The target, a carrier domain-containing protein from Alphaproteobacteria (possibly one domain of it): MDRAEVDTRIRTIIEPFNKKGVEITDATTFQNDLEFDSLTVMDFVAEIEDEFDIIISMNQQAEIENYGQLVDAVTKMASD

The starting design, a 79-residue minibinder: SEARVMRVFAQAEDALLNGTPEERKEATRIVADLVKALGVDSEEVKEAIREIENAKTPEEAVRALHKVLRGVLAHLQSQ

Folding the sequences together gives this model.
Amino acid sequence: MDRAEVDTRIRTIIEPFNKKGVEITDATTFQNDLEFDSLTVMDFVAEIEDEFDIIISMNQQAEIENYGQLVDAVTKMASD
Amino acid sequence: SEARVMRVFAQAEDALLNGTPEERKEATRIVADLVKALGVDSEEVKEAIREIENAKTPEEAVRALHKVLRGVLAHLQSQ
Repeated sequence: MDRAEVDTRIRTIIEPFNKKGVEITDATTFQNDLEFDSLTVMDFVAEIEDEFDIIISMNQQAEIENYGQLVDAVTKMASD
Repeated sequence: SEARVMRVFAQAEDALLNGTPEERKEATRIVADLVKALGVDSEEVKEAIREIENAKTPEEAVRALHKVLRGVLAHLQSQ
């Protein structure tokens, strides 16, 4: 699965979580721009894990600070 | 604190993914003990712990562990 397809699917998933209507670019941060708290992150990540049939470990989640990093990580895992 | 909870759950996750059967049982017990110590009494969390115990794959166990963590975080926010 290529990055463009992953990006498209994640944009659909993130929409109900993006309550502030923030523009989503690769640089958009989850904590500062989107203002996700830990519980919101867990719910959002669970939706991604279900969509792509992957597990994003807690160590991997800790390294993911912005949207571009998330898309890159999911693209890599979904290509295995 | 949330930081301590996250460290305990990260260690449990690693044990469920990479550990021996004995290490996985110990991780599950540690999580269950933490849940009890925090006073988390939700049926959803209790069922998720049973799902860890009954998981047939490491992936099933970790998905269940994440459900437990979500319940613990929700409890902490309600305090």

The site on the target combined hydrophobic residues (L39, M42, I55 and M58) with an acidic patch (E49, D50 and D53), and the binder met it with two helices. On binder helix 1, M6, F9, A10 and E13 gathered around target M58, while E2 hydrogen-bonded to target S38. On helix 4, H66, L69, R70 and L73 covered target M42. At one end of this stretch, R63 formed salt bridges with target D50 and D53, and at the other, Q77 hydrogen-bonded to target D37.

All structures and binding effects described here were computed, and none was measured in an experiment. Each candidate was made by mutating the best design so far and was judged against it.

The first candidate, A10R+R63K, gave a predicted loss. On helix 1, R10 kept alanine's contact with target M58 and also reached N59. On helix 4, K63 held the salt bridge to target D50 but gave up the one to D53 and a hydrogen bond to the I54 backbone. Lysine's single amine may serve fewer partners than arginine's broad guanidinium group, though either mutation could have been responsible.

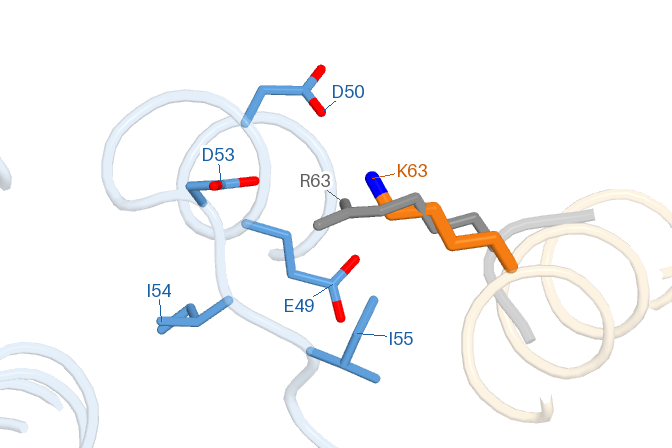
Binder R63K beside target D50, D53 and I54, with the old side chain in gray, the new one in orange and target residues in blue. Only one of the repeated predictions is pictured each time, with dashes for its possible hydrogen bonds; the discussion ignores those that don't recur across predictions.

R63K+R70Y also came out as a predicted loss. Y70 extended beyond target M42 to touch L39 and hydrogen-bond to D43, but K63 retained only its bridge to target D50. Binder H66, L73 and Q77 each lost a contact too, which suggests that helix 4 sat less well overall.

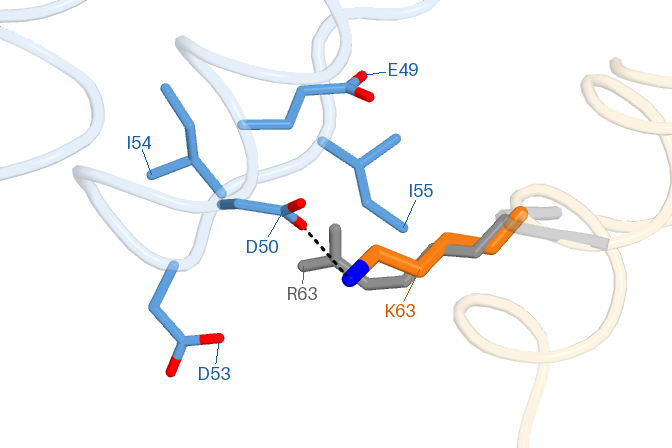
Binder R63K with target D50, D53 and I55.

With A10F+H66Y, the predicted loss was large. Binder A10 had rested against target M58, and binder H66 against target M42. The candidate could not be placed reliably on the target, so its new contacts are unknown. The bulkier side chains may have crowded the interface.

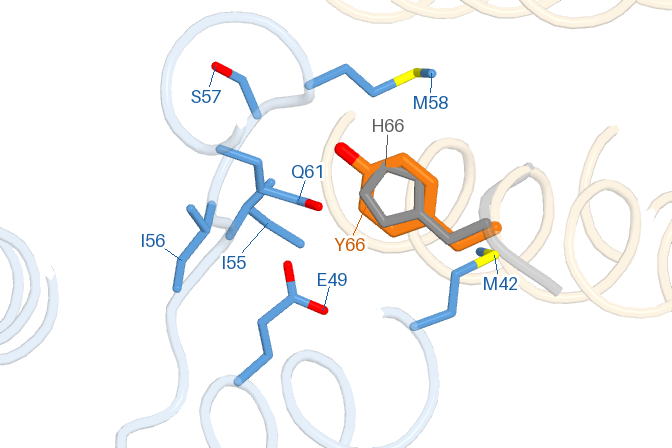
Binder H66Y among target M42, E49, I55 and M58.

A15I+Q77L led to a predicted loss. Position 15, on helix 1, had no lasting contact with the target before or after. L77 still lay against target L39, but leucine has no amide with which to hydrogen-bond to target D37, and binder H66 also came away from target M42. The missing hydrogen bond is a plausible cause.

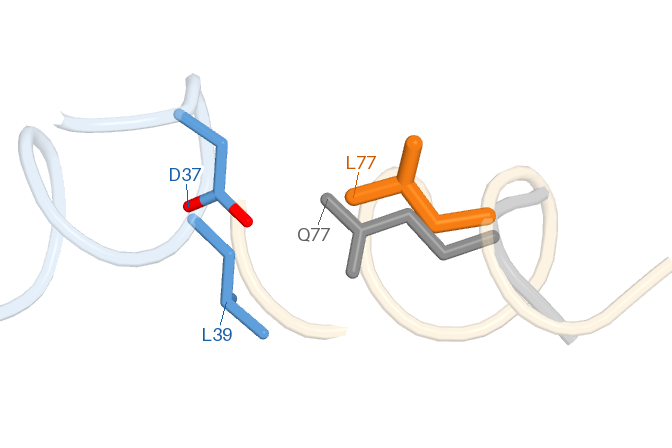
Binder Q77L next to target D37 and L39.

A10R+E13D produced a predicted gain. R10 lay along target M58 and N59 and hydrogen-bonded to the latter, while the shorter D13 preserved glutamate's contacts with target S57 and M58, including the bond to the M58 backbone. On helix 4, H66 gained a hydrogen bond to target E49, and L73 reached target L39. A10R had also appeared in a losing pair, so neither mutation can take sole credit. Both were carried forward in the new best design so far.

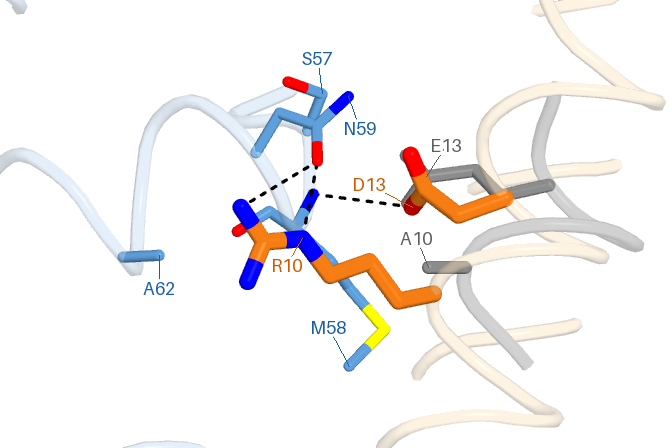
Binder A10R+E13D alongside target S57, M58 and N59.

A large predicted loss followed from E2N+R63I. Binder N2 no longer held target S38. I63 touched target I55 but could make none of arginine's polar bonds, and binder H66 lost its bond to target E49. Leaving the acidic patch without partners was probably costly.

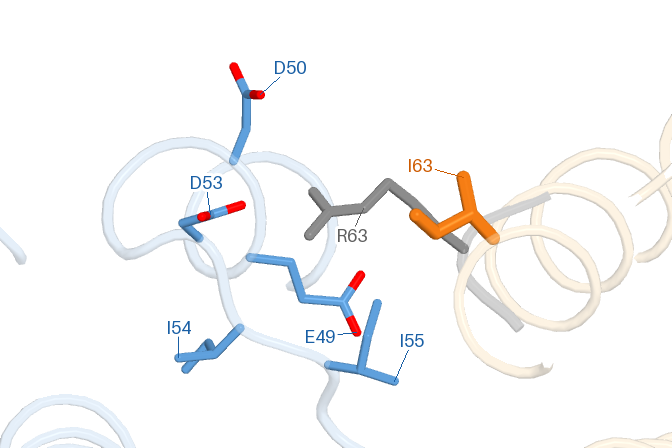
Binder R63I facing target E49, D50, D53 and I55.

R10M+L17Y brought a predicted loss. M10 stayed against target M58 but let go of N59, and Y17, further along helix 1, lost leucine's faint contact with target S57. On the other helix, R63 lost both salt bridges and H66 its hydrogen bond, so the cost may have been partly indirect.

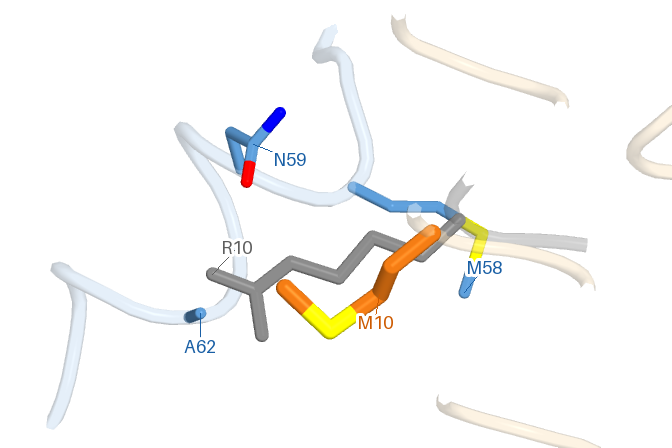
Binder R10M near target M58, N59 and A62.

For F9L+R63K, the result was a large predicted loss. L9 still touched target M58, while K63 again forfeited target D53 and the I54 backbone. These contacts do not fully explain the size of the loss, although leucine may have covered the methionine less well than the aromatic ring had.

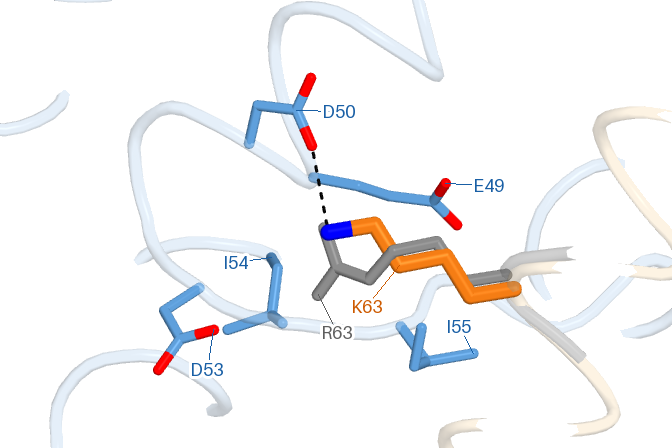
Binder R63K near target D50, D53, I54 and I55.

E2T+L73R suffered a large predicted loss. Binder E2 had hydrogen-bonded to target S38, and binder L73 had nestled against target S38 and L39. No dependable bound arrangement emerged for the candidate. A long, charged arginine is likely a poor substitute at a hydrophobic contact, though its effect was not separated from that of E2T.

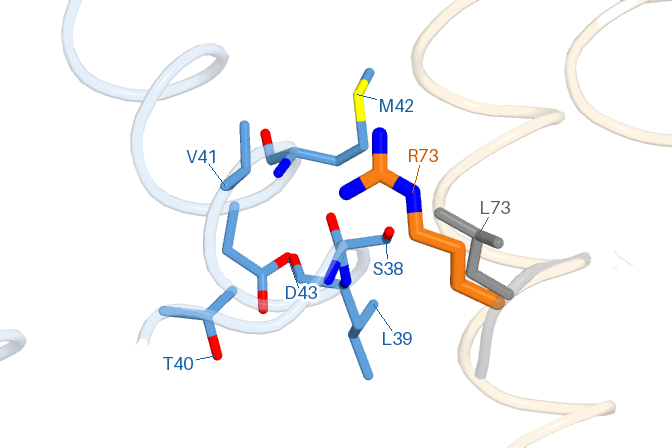
Binder L73R, overlaid on the earlier design's pose, with target S38, L39 and M42.

R10W+L73D likewise gave a large predicted loss. Its position on the target was uncertain, leaving only the old contacts to reason from. A rigid tryptophan replaced the flexible arginine that had bonded to target N59, and a short, charged aspartate replaced the leucine beside target L39. Either could have upset the fit.

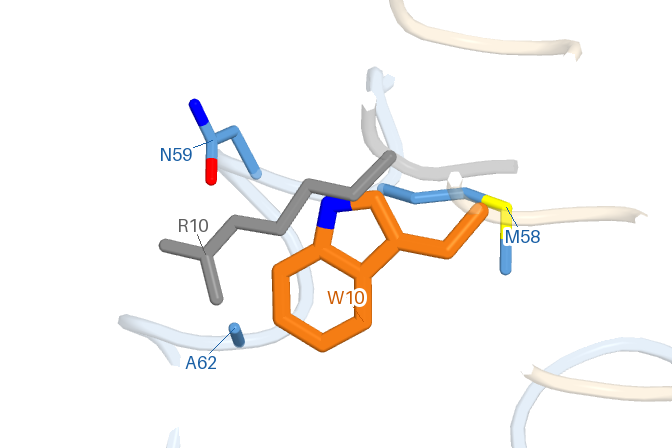
Binder R10W with target M58, N59 and A62.

R4Y+R7E yielded a predicted gain. Neither helix 1 position made a consistent contact with the target, before or after. Elsewhere, binder R70 picked up target A46, and binder A74 left target L39. These shifts do not explain the gain, which might reflect a change within the binder itself. Both mutations joined A10R+E13D in the best design so far.

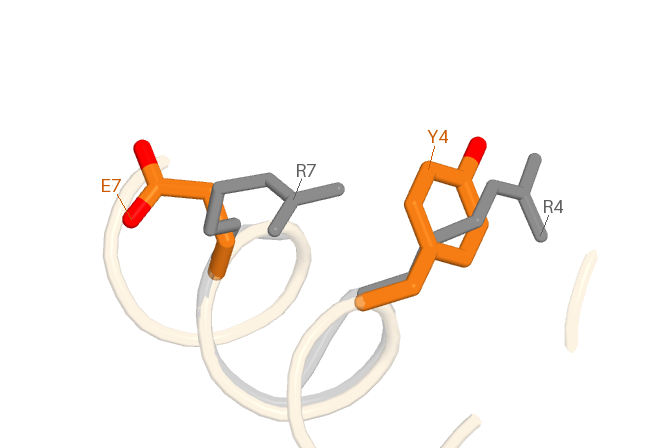
Binder R4Y+R7E, with no target residue near enough to be drawn.

R10A+Q77L resulted in a large predicted loss. Restored to alanine, position 10 only grazed target M58 and N59, and L77 again lacked the bond to target D37. Each helix thus lost a hydrogen bond. The drop exceeded that of the earlier Q77L candidate, which hints that R10 was useful, although the two were made from different designs.

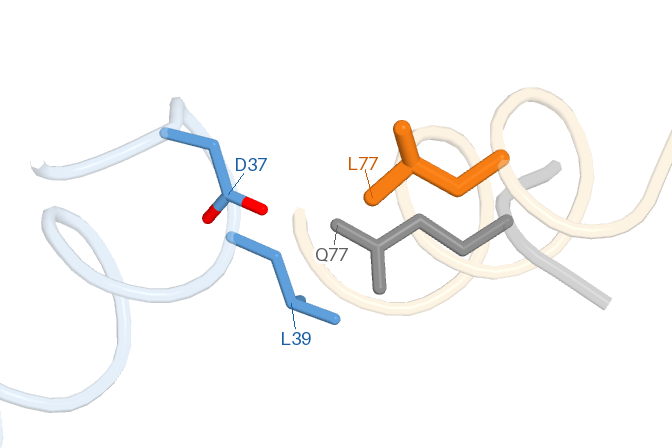
Binder Q77L beside target D37 and L39.

R63Y+R70L left predicted binding about unchanged. Y63 gave up both salt bridges, but it hydrogen-bonded to target D50 and lay against both D50 and I55. L70 stayed on target M42, trading A46 for D43, and binder L73 gained contact with target M42. A polar bond plus added packing may have offset the lost charge pairs. Neither mutation was kept.

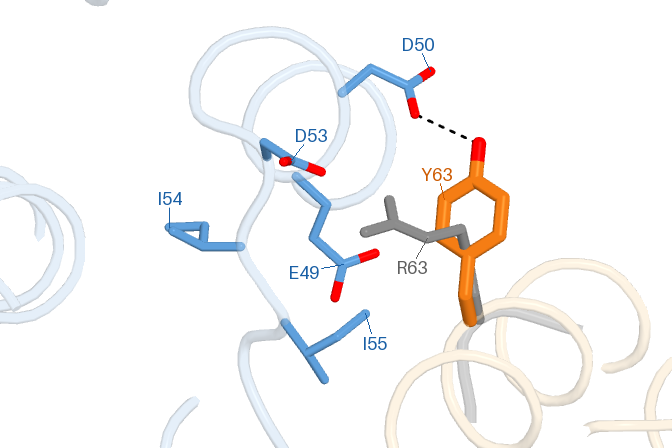
Binder R63Y facing target D50, D53 and I55.

The candidate R63M+Q77L showed a large predicted loss. Both new side chains kept their hydrophobic neighbors, target I55 and L39 respectively, but the bonds to target D50, D53 and D37 disappeared, as did the one from binder H66 to target E49. Hydrophobic contact alone apparently could not hold these two parts of helix 4 as well.

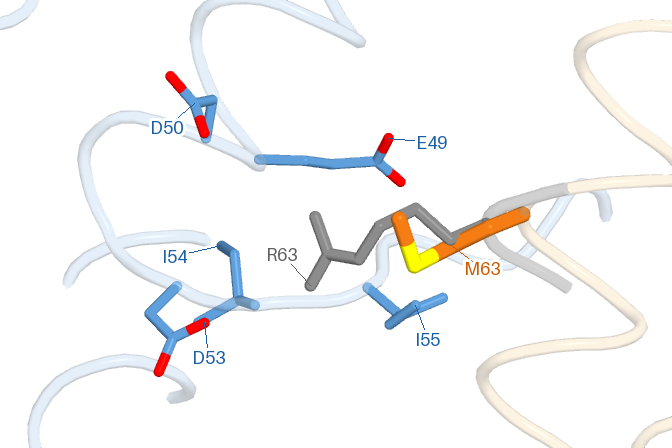
Binder R63M with target E49, D50, D53 and I55.

D13S+L73V caused a large predicted loss. S13 fell out of contact with target S57 and M58, losing the backbone hydrogen bond, and V73 only brushed target L39. Binder E2, R10 and H66 lost contacts as well. Both replacements were smaller and seem to have lacked the necessary reach.

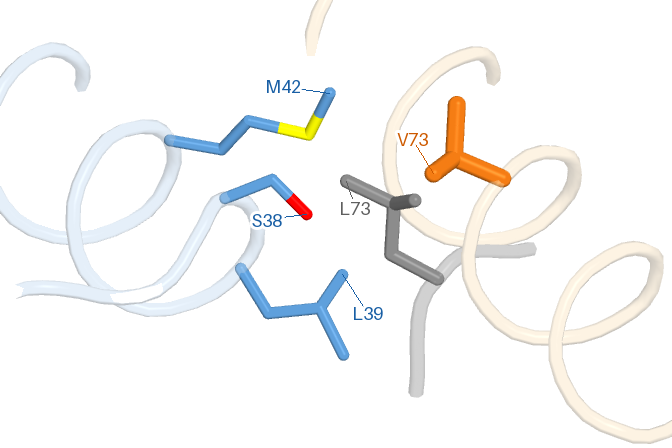
Binder L73V near target S38, L39 and M42.

E2Q+L69V made no appreciable difference to predicted binding. Q2 maintained the hydrogen bond to target S38, suggesting that this bond did not need a charge, and V69 touched target M42 and M58 as leucine had. The best design so far retained E2 and L69.

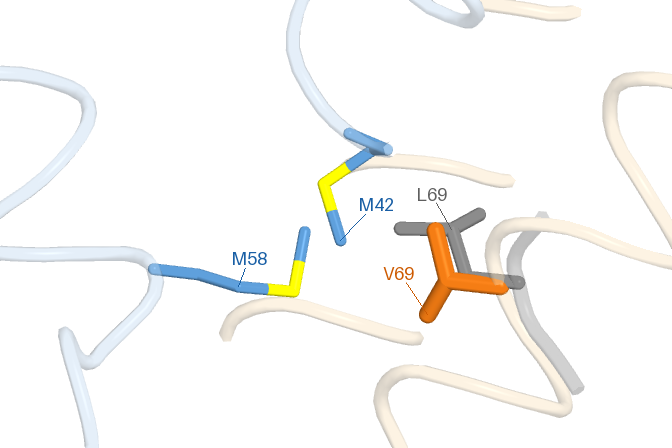
Binder L69V with target M42 and M58.

Combining the mutations E2R+R63N gave a large predicted loss. R2 made only glancing contact with target S38, and N63 scarcely reached target E49 and I55, with both salt bridges gone. Binder H66 also parted from target M42 and E49. Asparagine is polar, but it was probably too short to stand in for arginine.

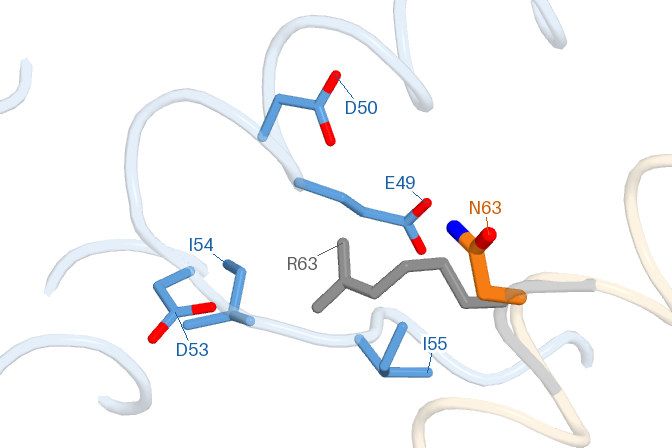
Binder R63N beside target E49, D50, D53 and I55.

E2Y+R63F registered a large predicted loss. Y2 preserved the hydrogen bond to target S38, whereas F63 kept only the contact with target I55. Phenylalanine lacks the hydroxyl through which Y63 had bonded to target D50, which points to a role for that polar tip, although the accompanying mutations differed.

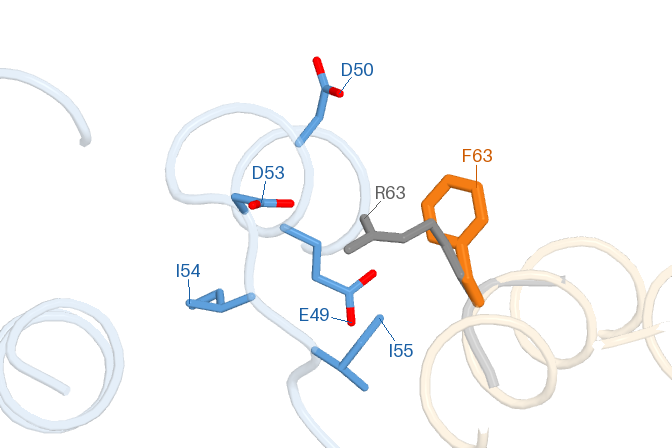
Binder R63F facing target D50, D53 and I55.

The best design overall carried R4Y+R7E+A10R+E13D, with a large predicted gain over the start and a confidently modelled interface. Its sequence was: SEAYVMEVFRQADDALLNGTPEERKEATRIVADLVKALGVDSEEVKEAIREIENAKTPEEAVRALHKVLRGVLAHLQSQ

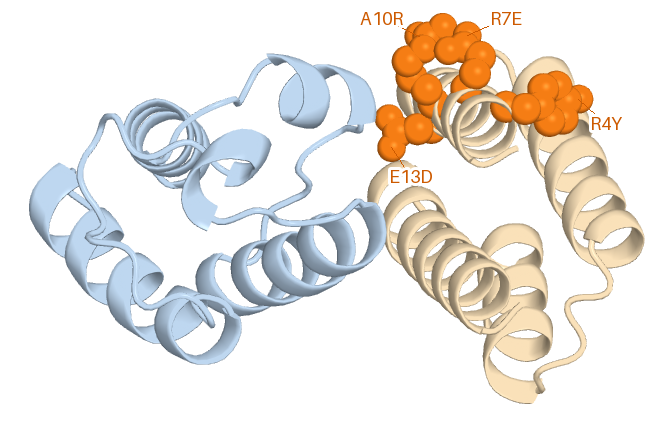
The whole final complex, with the target in pale blue, the binder in pale orange and side chains that differ from the start as orange spheres.

For this target, the predictions favored a binder that covers the two methionines, M42 and M58, and surrounds them with polar bonds. Because the mutations came in pairs, the preferences at single positions are inferences. On binder helix 1, the favored set was an aromatic F9 against target M58, a long hydrogen-bond donor, R10, reaching target N59, and an acceptor, D13, at the target M58 backbone. Glutamate or glutamine at position 2 suited target S38. Binder Y4 and E7 were favored together, without steady contacts of their own.

On binder helix 4, the predictions favored arginine at position 63, long enough to lie against target I55 while pairing with D50 and D53. Tyrosine, alongside R70L, was the only replacement that held level. Binder H66 linked target M42 and E49, with further cover for the methionine coming from leucine or valine at 69 and arginine or leucine at 70. Position 73 did best as leucine against target S38 and L39, and position 77 as glutamine bonded to target D37.

The binder changes to avoid, judging by the predicted losses, were lysine, asparagine or a purely hydrophobic residue at 63, a charged or smaller residue at 73, and replacements at 10, 13 or 77 that gave up their hydrogen bonds. Bulky aromatics at 10 or 66 appeared only in candidates that could not be placed reliably on the target.